How can a small helical protein hold on to a surface rich in positive charge? The site considered here, on a 2OG-Fe(II) oxygenase superfamily protein from an unclassified Marinobacterium, mixes arginines and lysines with a few hydrophobic side chains, spread over strands and loops. A binder must accommodate both kinds of chemistry. Nothing here has been assayed: the structures and all effects on binding are computed predictions.

Target sequence: MSSRINVELIEDFLSSSEADELLMELTNTLEWRQESITLYGKSHPIPRLQCFVASKGVSYRYSNLTMEGSGFPSILESIKDKIESTANHTFNAVLCNLYRDGHDSMGWHSDNEPELGEQPVIASLSLGSSRTFRFRDLKSRKETVDFELSHGSLLIMNAGVQESWEHSVPKRLRVKQPRINLTFRLIDPAR

Starting binder, a two-helix design of 63 residues: MKKLSDKDSIEIQDAFQNAMGGLFEKILKIAEKNGNEELFEFGFELKKRVEKAFFKRLKKFID

Predicted complex (target, then binder):
């Protein structure tokens, strides 16, 4: 009914030209890889490309791998600073997702790794093609709430969202151009 | 060939993804509960093959 999801969407966070520049730079400079999940000893590639970036000394555990941050490239440091000012929160890592076209997708999940702590604040910057970002209640898994995340938009998922909701990005055959999503988070090394 | 509107295209794709996702989630949950690797693989391969076929065939009404 009224929004039950503690999110804030800023549709014009970056201008078109700022978003275009960032999209081109990140596409060409980040080391995009197709990661896999391991289930019952078998590897299954995820339907998108990823790149993990974090401050030096930040460790992150993902799919039985420990990744260590090697620092932010200056373009990502600059955008992180802007996002921190807007969200009034500190971030030290970003998981970058590249959806090559509408065949790439993201299945239902919450951002709930232990390193994120309780009630994490996640800031998600979108570049390129608009994609549906869909929430569903974690327990019932019924009704969905959709957001269209357009070029240069920032979605701030505030405290409580990851504990009550799952999110996904469904496939969209008509989407022919890529989308990059930058999902900023605070990783606590003591966790 | 008559192409789907944007709205109808999204509606059909969402209907399929919701139904297929629900089936897959059910199969995975049962496989996980029972430690049944074969059932998990069945569900995962079924989802992959059916989704590929559906989107391939739907494409001519979209593109």
């Amino acid at each position: 009914m009224s929004s039950r999801i503690n999110v804030e969407l800023i549709e014009d966070f970056l201008s078109s030209s700022e978003a275009d520049e960032l999209l081109m730079e990140l596409t060409n400079t980040l080391e995009w890889r197709q990661e896999s999940i391991t289930l019952y000893g078998k590897s299954h590639p995820i339907p998108r490309l990823q790149c993990f970036v974090a401050s030096k000394g930040v460790s992150y555990r993902y799919s039985n791998l420990t990744m260590e941050g090697s620092g932010f490239p200056s373009i990502l440091e600059s955008i992180k600073d802007k996002i921190e000012s807007t969200a009034n929160h500190t971030f030290n890592a970003v998981l970058c997702n590249l959806y090559r076209d509408g065949h790439d997708s993201m299945g239902w999940h919450s951002d709930n790794e232990p390193e994120l702590g309780e009630q994490p604040v996640i800031a998600s910057l979108s570049l390129g093609s608009s994609r549906t970002f869909r929430f569903r209640d974690l327990k019932s898994r019924k009704e969905t709430v959709d957001f269209e995340l357009s070029h240069g938009s920032l979605l701030i998922m505030n405290a409580g969202v990851q504990e009550s909701w799952e999110h996904s990005v469904p496939k969209r055959l008509r989407v022919k151009q890529p989308r990059i999503n930058l999902t900023f988070r605070l990783i606590d090394p003591a966790r | 060939m008559k192409k789907l509107s944007d709205k109808d295209s999204i509606e059909i794709q969402d209907a399929f993804q919701n139904a297929m996702g629900g089936l897959f989630e059910k199969i995975l949950k049962i496989a996980e509960k029972n430690g049944n690797e074969e059932l998990f693989e069945f569900g995962f391969e079924l989802k992959k093959r059916v989704e590929k076929a559906f989107f391939k065939r739907l494409k001519k009404f979209i593109d």

Each mutant carries one or more swaps in the binder and is compared with the parent sequence, the best design up to that point.

## Mutant 1: positions 5, 6, 10 and 25

The swaps are p.Ser5Trp, p.Asp6Glu, p.Ile10Lys and p.Glu25Lys. The backbone of loop residue Ser5 hydrogen-bonds to the target's Arg174. In helix 1, Asp6 forms a salt bridge with that arginine, Ile10 rests against target Arg172, and Glu25 pairs with target Arg136 and Arg141.

The mutant is far inferior by the score, with no reliable binding pose. Placing two lysines near arginines plausibly causes repulsion, although four simultaneous swaps obscure the cause.

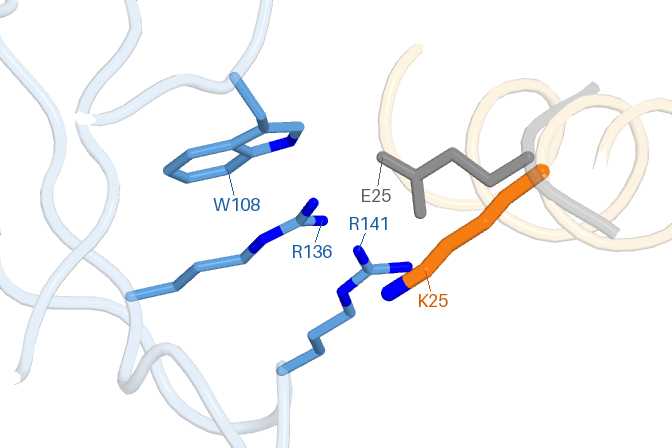
The p.Glu25Lys swap, overlaid on the parent's pose near target Trp108, Arg136 and Arg141, with the old side chain gray, the new one orange and target residues blue. Only one of the repeated predictions is pictured each time, with dashes for its possible hydrogen bonds; a bond that most other predictions lack is treated as absent in the text.

## Mutant 2: positions 59 and 63

Here p.Lys59Leu replaces a helix 2 residue that only grazes target Leu173, while p.Asp63Trp replaces the terminal residue, which pairs with target Lys176.

A weaker binder is expected. Leu59 lies against Leu173 and Trp63 against Lys176, but the salt bridge disappears, as do the hydrogen bonds from the binder's backbone at Ser5 and Ile62 to target Arg174. The added packing apparently fails to compensate.

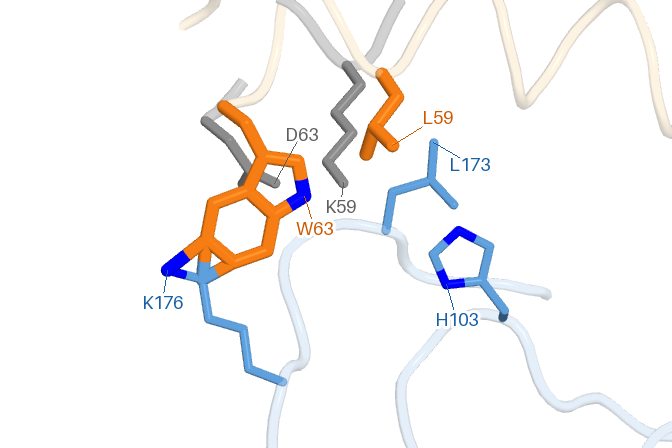
The p.Asp63Trp and p.Lys59Leu swaps with target His103, Leu173 and Lys176.

## Mutant 3: position 55

Phe55, in helix 2, packs against the target's Lys171 and Leu173. The swap is p.Phe55His.

By the score, this mutant is inferior. His55 keeps both neighbors, but the binder loses the same two backbone bonds to Arg174, and its Gln17 leaves target Pro170. A smaller, more polar ring probably suits leucine and the carbon chain of lysine less well.

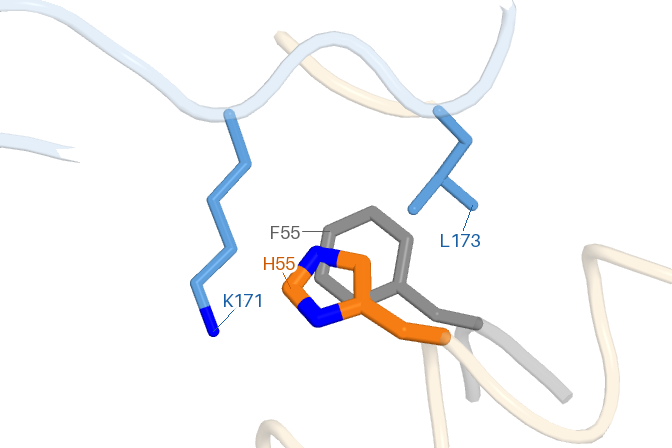
The p.Phe55His swap with target Lys171 and Leu173.

## Mutant 4: positions 13, 25, 37 and 40

This mutant combines p.Gln13Ile, p.Glu25Pro, p.Glu37Val and p.Phe40Tyr. In helix 1, Gln13 touches target Arg172 and Leu173 and hydrogen-bonds to the latter's backbone, while Glu25 holds its two arginines. In helix 2, Glu37 contacts target Tyr40, and Phe40 contacts target Leu39 and Tyr40.

Predicted binding is much weaker, and no credible pose emerges. Isoleucine's side chain cannot hydrogen-bond, and proline removes a charge and may distort helix 1; either could contribute.

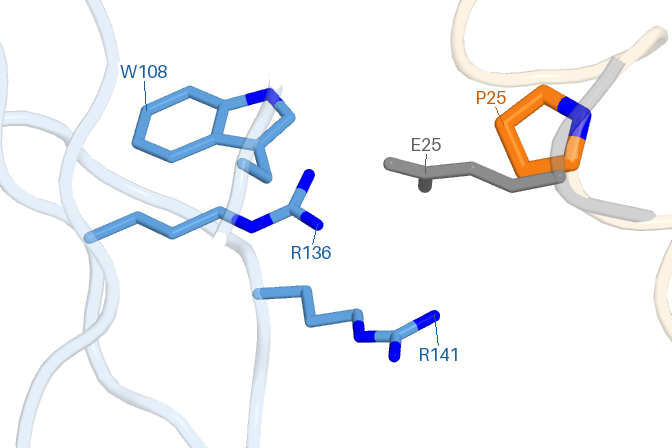
The p.Glu25Pro swap, overlaid on the parent's pose, with target Trp108, Arg136 and Arg141.

## Mutant 5: position 41

The single swap p.Glu41His alters a helix 2 residue that lies against target Lys42 and forms a salt bridge with it.

The mutant is superior by the score and becomes the parent sequence. His41 hydrogen-bonds to the backbone of target Tyr40 and packs against both Tyr40 and Lys42. A ring offering shape and a directed bond seems worth more than the ion pair, even though binder Gln17 loses contact with target Pro170.

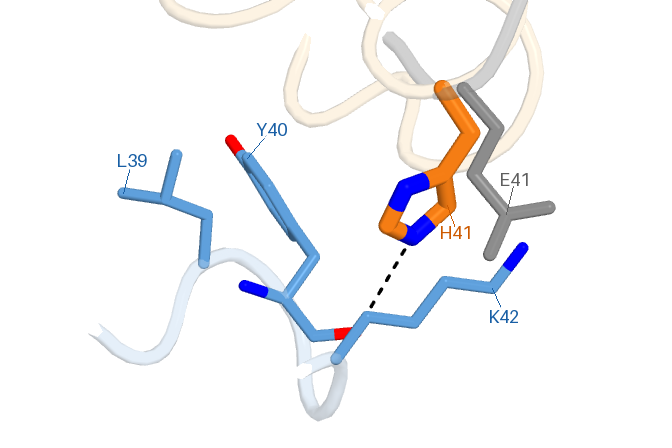
The p.Glu41His swap with target Leu39, Tyr40 and Lys42.

## Mutant 6: positions 25 and 29

In helix 1, p.Glu25Lys reverses the charge facing target Arg136 and Arg141, and p.Lys29His changes a residue with no persistent target contact.

This is expected to be a much weaker binder. Lys25 touches Arg141 but brings positive charge close to both arginines, while His29 finds no lasting partner. Binder Gln17 regains Pro170, but the salt bridge from binder Glu51 to target Lys171 and the Ile62 backbone bond are lost. Charge reversal is the likeliest cause, though it is not tested alone.

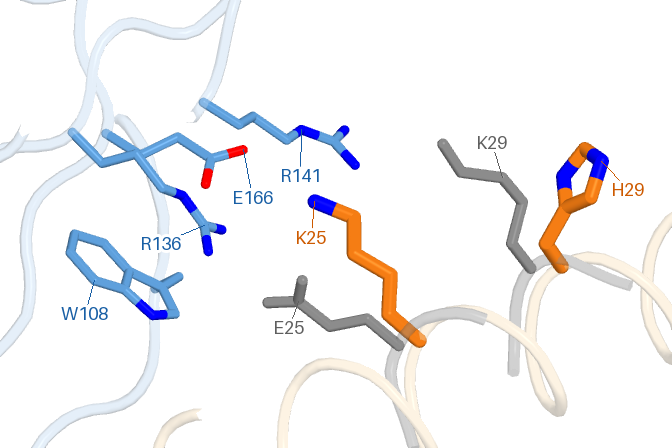
The p.Glu25Lys and p.Lys29His swaps with target Trp108, Arg136, Arg141 and Glu166.

## Mutant 7: positions 29 and 58

Next, p.Lys29Asp changes that same unengaged lysine, and p.Leu58Trp enlarges a helix 2 residue that rests on target Leu173.

The score is essentially unchanged, so the parent sequence stays. Asp29 gains a salt bridge to target Arg141, but Trp58 scarcely reaches Leu173. Binder Gln13 also leaves Leu173 and bonds to the backbone of target Lys171, which binder Gln17 releases. Gains and losses may cancel.

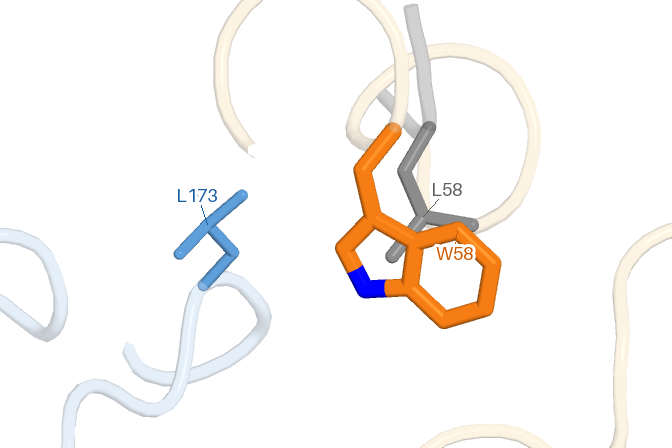
The p.Leu58Trp swap with target Leu173.

## Mutant 8: position 37

Glu37, near the start of helix 2, leans on target Tyr40. The only swap is p.Glu37Pro.

The result is markedly inferior by the score. Pro37 still meets Tyr40, binder Asp6 gains packing against target Arg174, and the Ile62 backbone bond disappears. These modest changes do not explain so large a drop.

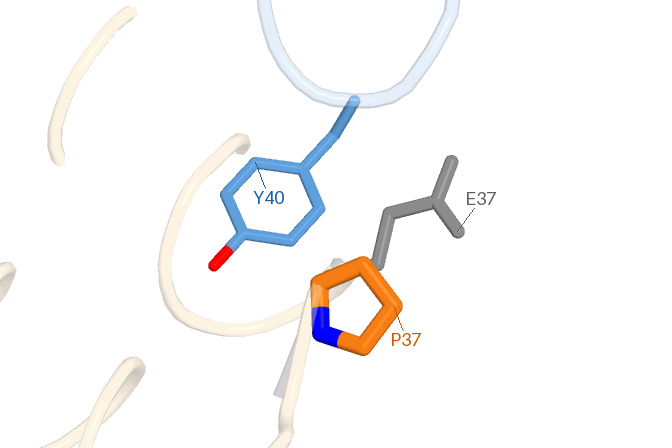
The p.Glu37Pro swap with target Tyr40.

## Mutant 9: position 14

The swap p.Asp14Trp replaces a helix 1 carboxylate that bridges target Arg134 and Arg172.

A far weaker binder is predicted, with no dependable pose. This one swap suffices to undo the modelled complex, presumably because a bulky neutral ring can satisfy neither arginine and may crowd both.

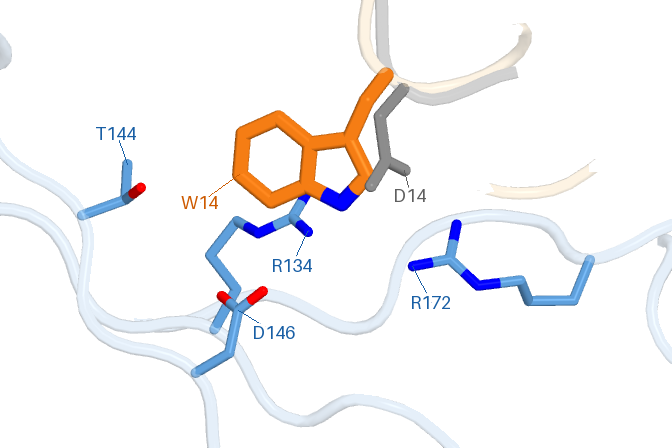
The p.Asp14Trp swap, overlaid on the parent's pose, with target Arg134, Thr144, Asp146 and Arg172.

## Mutant 10: positions 4 and 37

With p.Leu4Phe and p.Glu37Trp, two residues become aromatic. Loop residue Leu4 bonds through its backbone to target Arg174, and Glu37 touches target Tyr40.

The score places this mutant well below the parent sequence, and its position on the target is uncertain. Either ring might be too large for its surroundings, but their effects cannot be separated.

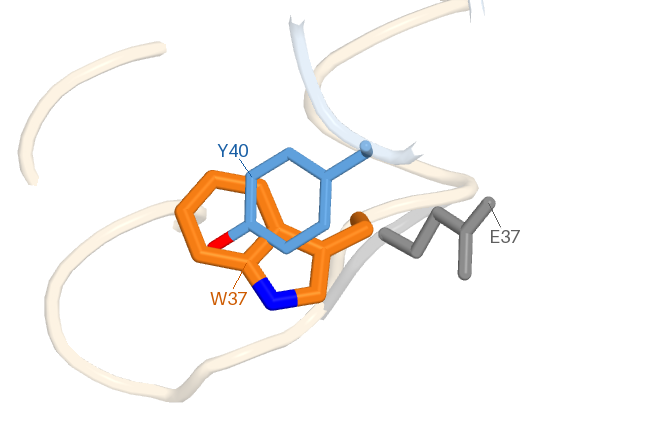
The p.Glu37Trp swap, overlaid on the parent's pose, with target Tyr40.

## Mutant 11: positions 6, 40, 44 and 55

The swaps are p.Asp6Glu, p.Phe40Val, p.Phe44Tyr and p.Phe55Tyr. Asp6 pairs with target Arg174. Along helix 2, Phe40 covers target Leu39 and Tyr40, Phe44 covers target Leu39 and His44, and Phe55 covers target Lys171 and Leu173.

Binding is expected to weaken greatly. Glu6 touches Arg174 without a salt bridge, the other three keep their neighbors, and Tyr44 adds target Ile37. Binder Ile62 and Asp63 lose their polar links to the target. Partly burying two new hydroxyls could be costly, but no swap is isolated.

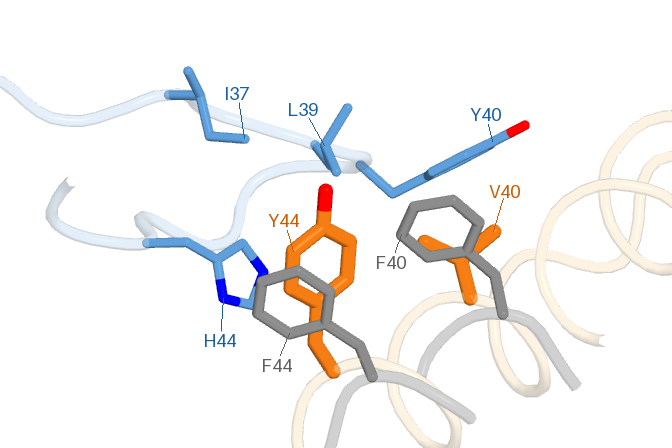
The p.Phe44Tyr and p.Phe40Val swaps with target Ile37, Leu39, Tyr40 and His44.

## Mutant 12: position 40

In p.Phe40Met, a flexible chain replaces the binder ring that contacts target Leu39 and Tyr40.

This mutant is inferior by the score. Met40 retains Tyr40 but loses Leu39, suggesting that it fits this patch less well within the present parent sequence.

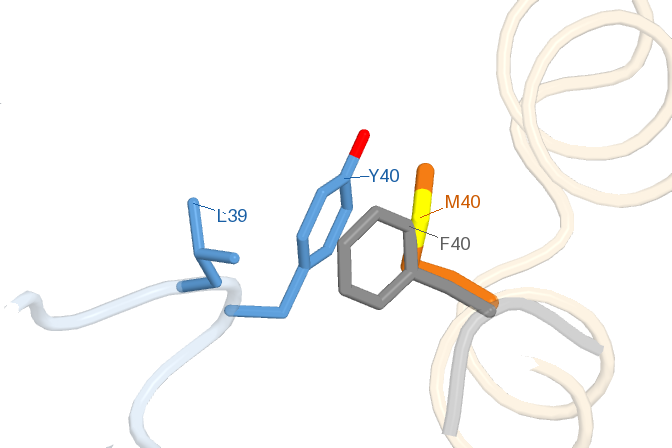
The p.Phe40Met swap with target Leu39 and Tyr40.

## Mutant 13: position 18

Asn18, in helix 1, makes only glancing contact with target Arg134. The swap is p.Asn18Glu.

The prediction is for a weaker binder. Glu18 forms no steady contact, and the Ile62 backbone bond is lost. The cause is unclear, but a nearby arginine does not guarantee an acid a salt bridge.

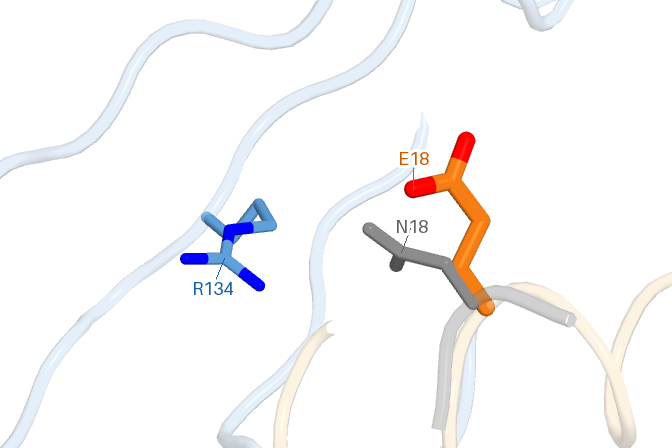
The p.Asn18Glu swap with target Arg134.

## Mutant 14: positions 13 and 51

Here p.Gln13Glu accompanies p.Glu51Asp. Gln13 touches target Leu173 and bonds to its backbone; Glu51, in helix 2, pairs with target Lys171.

The mutant is expected to be a stronger binder, and both swaps enter the parent sequence. Glu13 keeps the backbone bond and adds packing and a salt bridge with target Arg172, whereas Asp51 hardly reaches Lys171. Binder Ser9 gains a hydrogen bond to target Arg174, Asp6 packs against that arginine, and Gln17 returns to target Pro170, while binder Ile62 and Asp63 lose their polar links. The new ion pair is a plausible benefit, though the swaps are not separated.

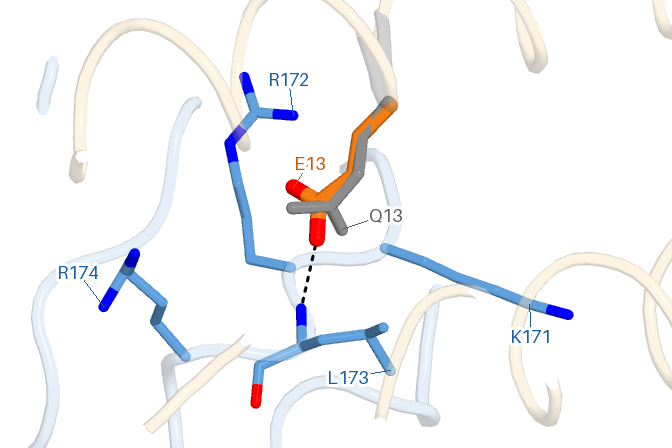
The p.Gln13Glu swap with target Lys171, Arg172, Leu173 and Arg174.

## Mutant 15: positions 6, 37, 40 and 59

This mutant carries p.Asp6Glu, p.Glu37Pro, p.Phe40Val and p.Lys59Ser. Asp6 touches and pairs with target Arg174, Glu37 meets target Tyr40, Phe40 meets target Leu39 and Tyr40, and Lys59 brushes target Leu173.

It is superior by the score, so all four swaps are carried forward. Glu6 keeps only its packing, Pro37 and Val40 contact Tyr40, and Ser59 settles against Leu173. Binder Phe44 gains target Ile37 and binder Asp51 pairs with Lys171, while Ser5 loses its backbone bond and Glu13 its packing against Arg172.

Three of these swaps appeared in much poorer mutants, including p.Glu37Pro alone. Their value evidently depends on context; smaller side chains may together let helix 2 seat differently.

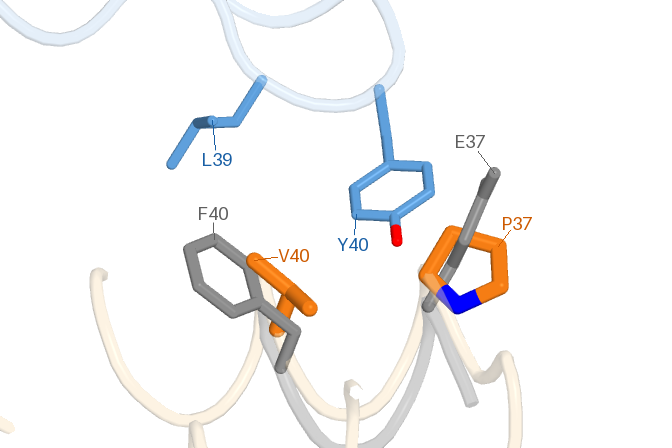
The p.Phe40Val and p.Glu37Pro swaps with target Leu39 and Tyr40.

## Mutant 16: positions 13, 25, 40 and 55

The swaps are p.Glu13Trp, p.Glu25Tyr, p.Val40Tyr and p.Phe55Tyr. Glu13 engages target Arg172 and Leu173, and Glu25 target Arg136 and Arg141. Val40 touches target Tyr40, and Phe55 target Lys171 and Leu173.

Far weaker binding is expected, and no trustworthy pose is found. Losing two arginine-facing acids is a likely reason, although added bulk may also matter.

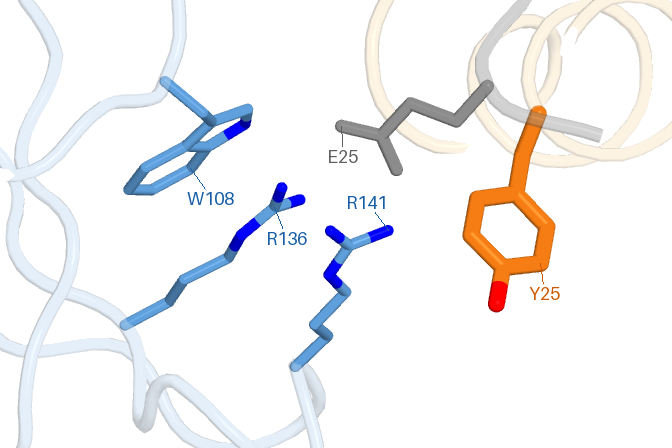
The p.Glu25Tyr swap, overlaid on the parent's pose, with target Trp108, Arg136 and Arg141.

## Mutant 17: positions 14 and 59

In this mutant, p.Asp14Ala removes the acid between target Arg134 and Arg172, and p.Ser59Met lengthens a residue touching target Leu173.

By the score it is greatly inferior, again without a reliable pose. Met59 may contribute, but poor results with both small and large neutral residues at position 14 point toward the missing carboxylate.

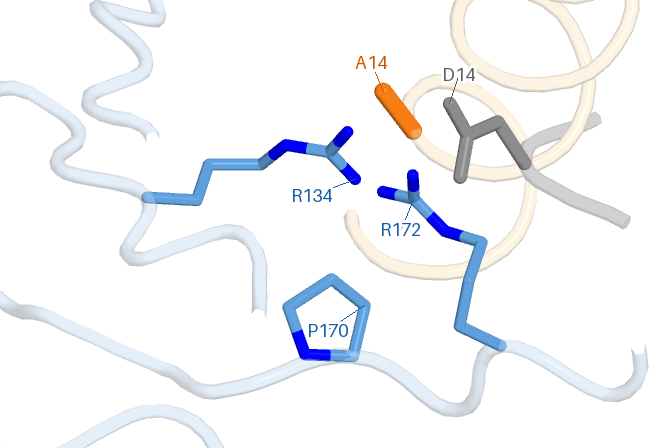
The p.Asp14Ala swap with target Arg134, Pro170 and Arg172.

## What the site favors

The best design is mutant 15, which is far superior to the start by the score and has a confidently predicted interface. It carries p.Asp6Glu, p.Gln13Glu, p.Glu37Pro, p.Phe40Val, p.Glu41His, p.Glu51Asp and p.Lys59Ser.

Final sequence: MKKLSEKDSIEIEDAFQNAMGGLFEKILKIAEKNGNPELVHFGFELKKRVDKAFFKRLSKFID

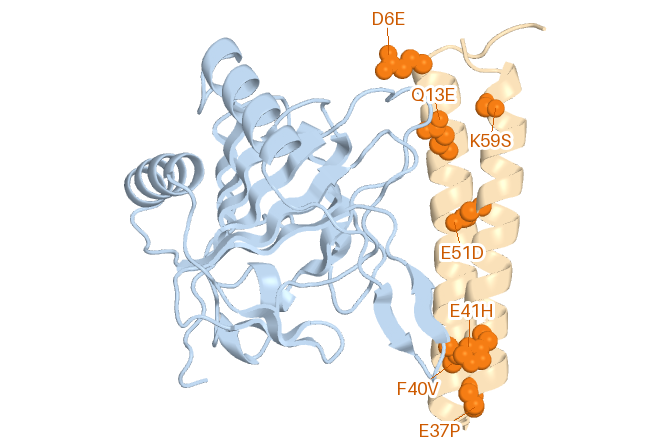
The whole final complex, with the target pale blue, the binder pale orange and side chains that differ from the start as orange spheres.

The predictions favor precisely placed acids on helix 1: Asp14 between target Arg134 and Arg172, Glu25 facing Arg136 and Arg141, and Glu13 linking Arg172 with the backbone of Leu173. The evidence is most direct for Asp14. Binder Gln17 and Ser9 add hydrogen bonds to the target's Lys171 backbone and Arg174, respectively.

On helix 2, they favor His41 against target Tyr40 and Lys42, and hydrophobic side chains elsewhere: Phe44 over target Ile37, Leu39 and His44, and Phe55 and Leu58 around target Leu173. Binder Asp51 pairs with target Lys171. Compact residues at binder positions 37, 40 and 59 are supported only in combination.

The predictions argue against neutralizing position 14 or 25, placing lysine opposite the target's arginines, and making the ring at position 55 more polar. Extra bulk or an acid without a partner brings no predicted gain in these mutants, and a swap judged in one parent sequence may behave differently in another.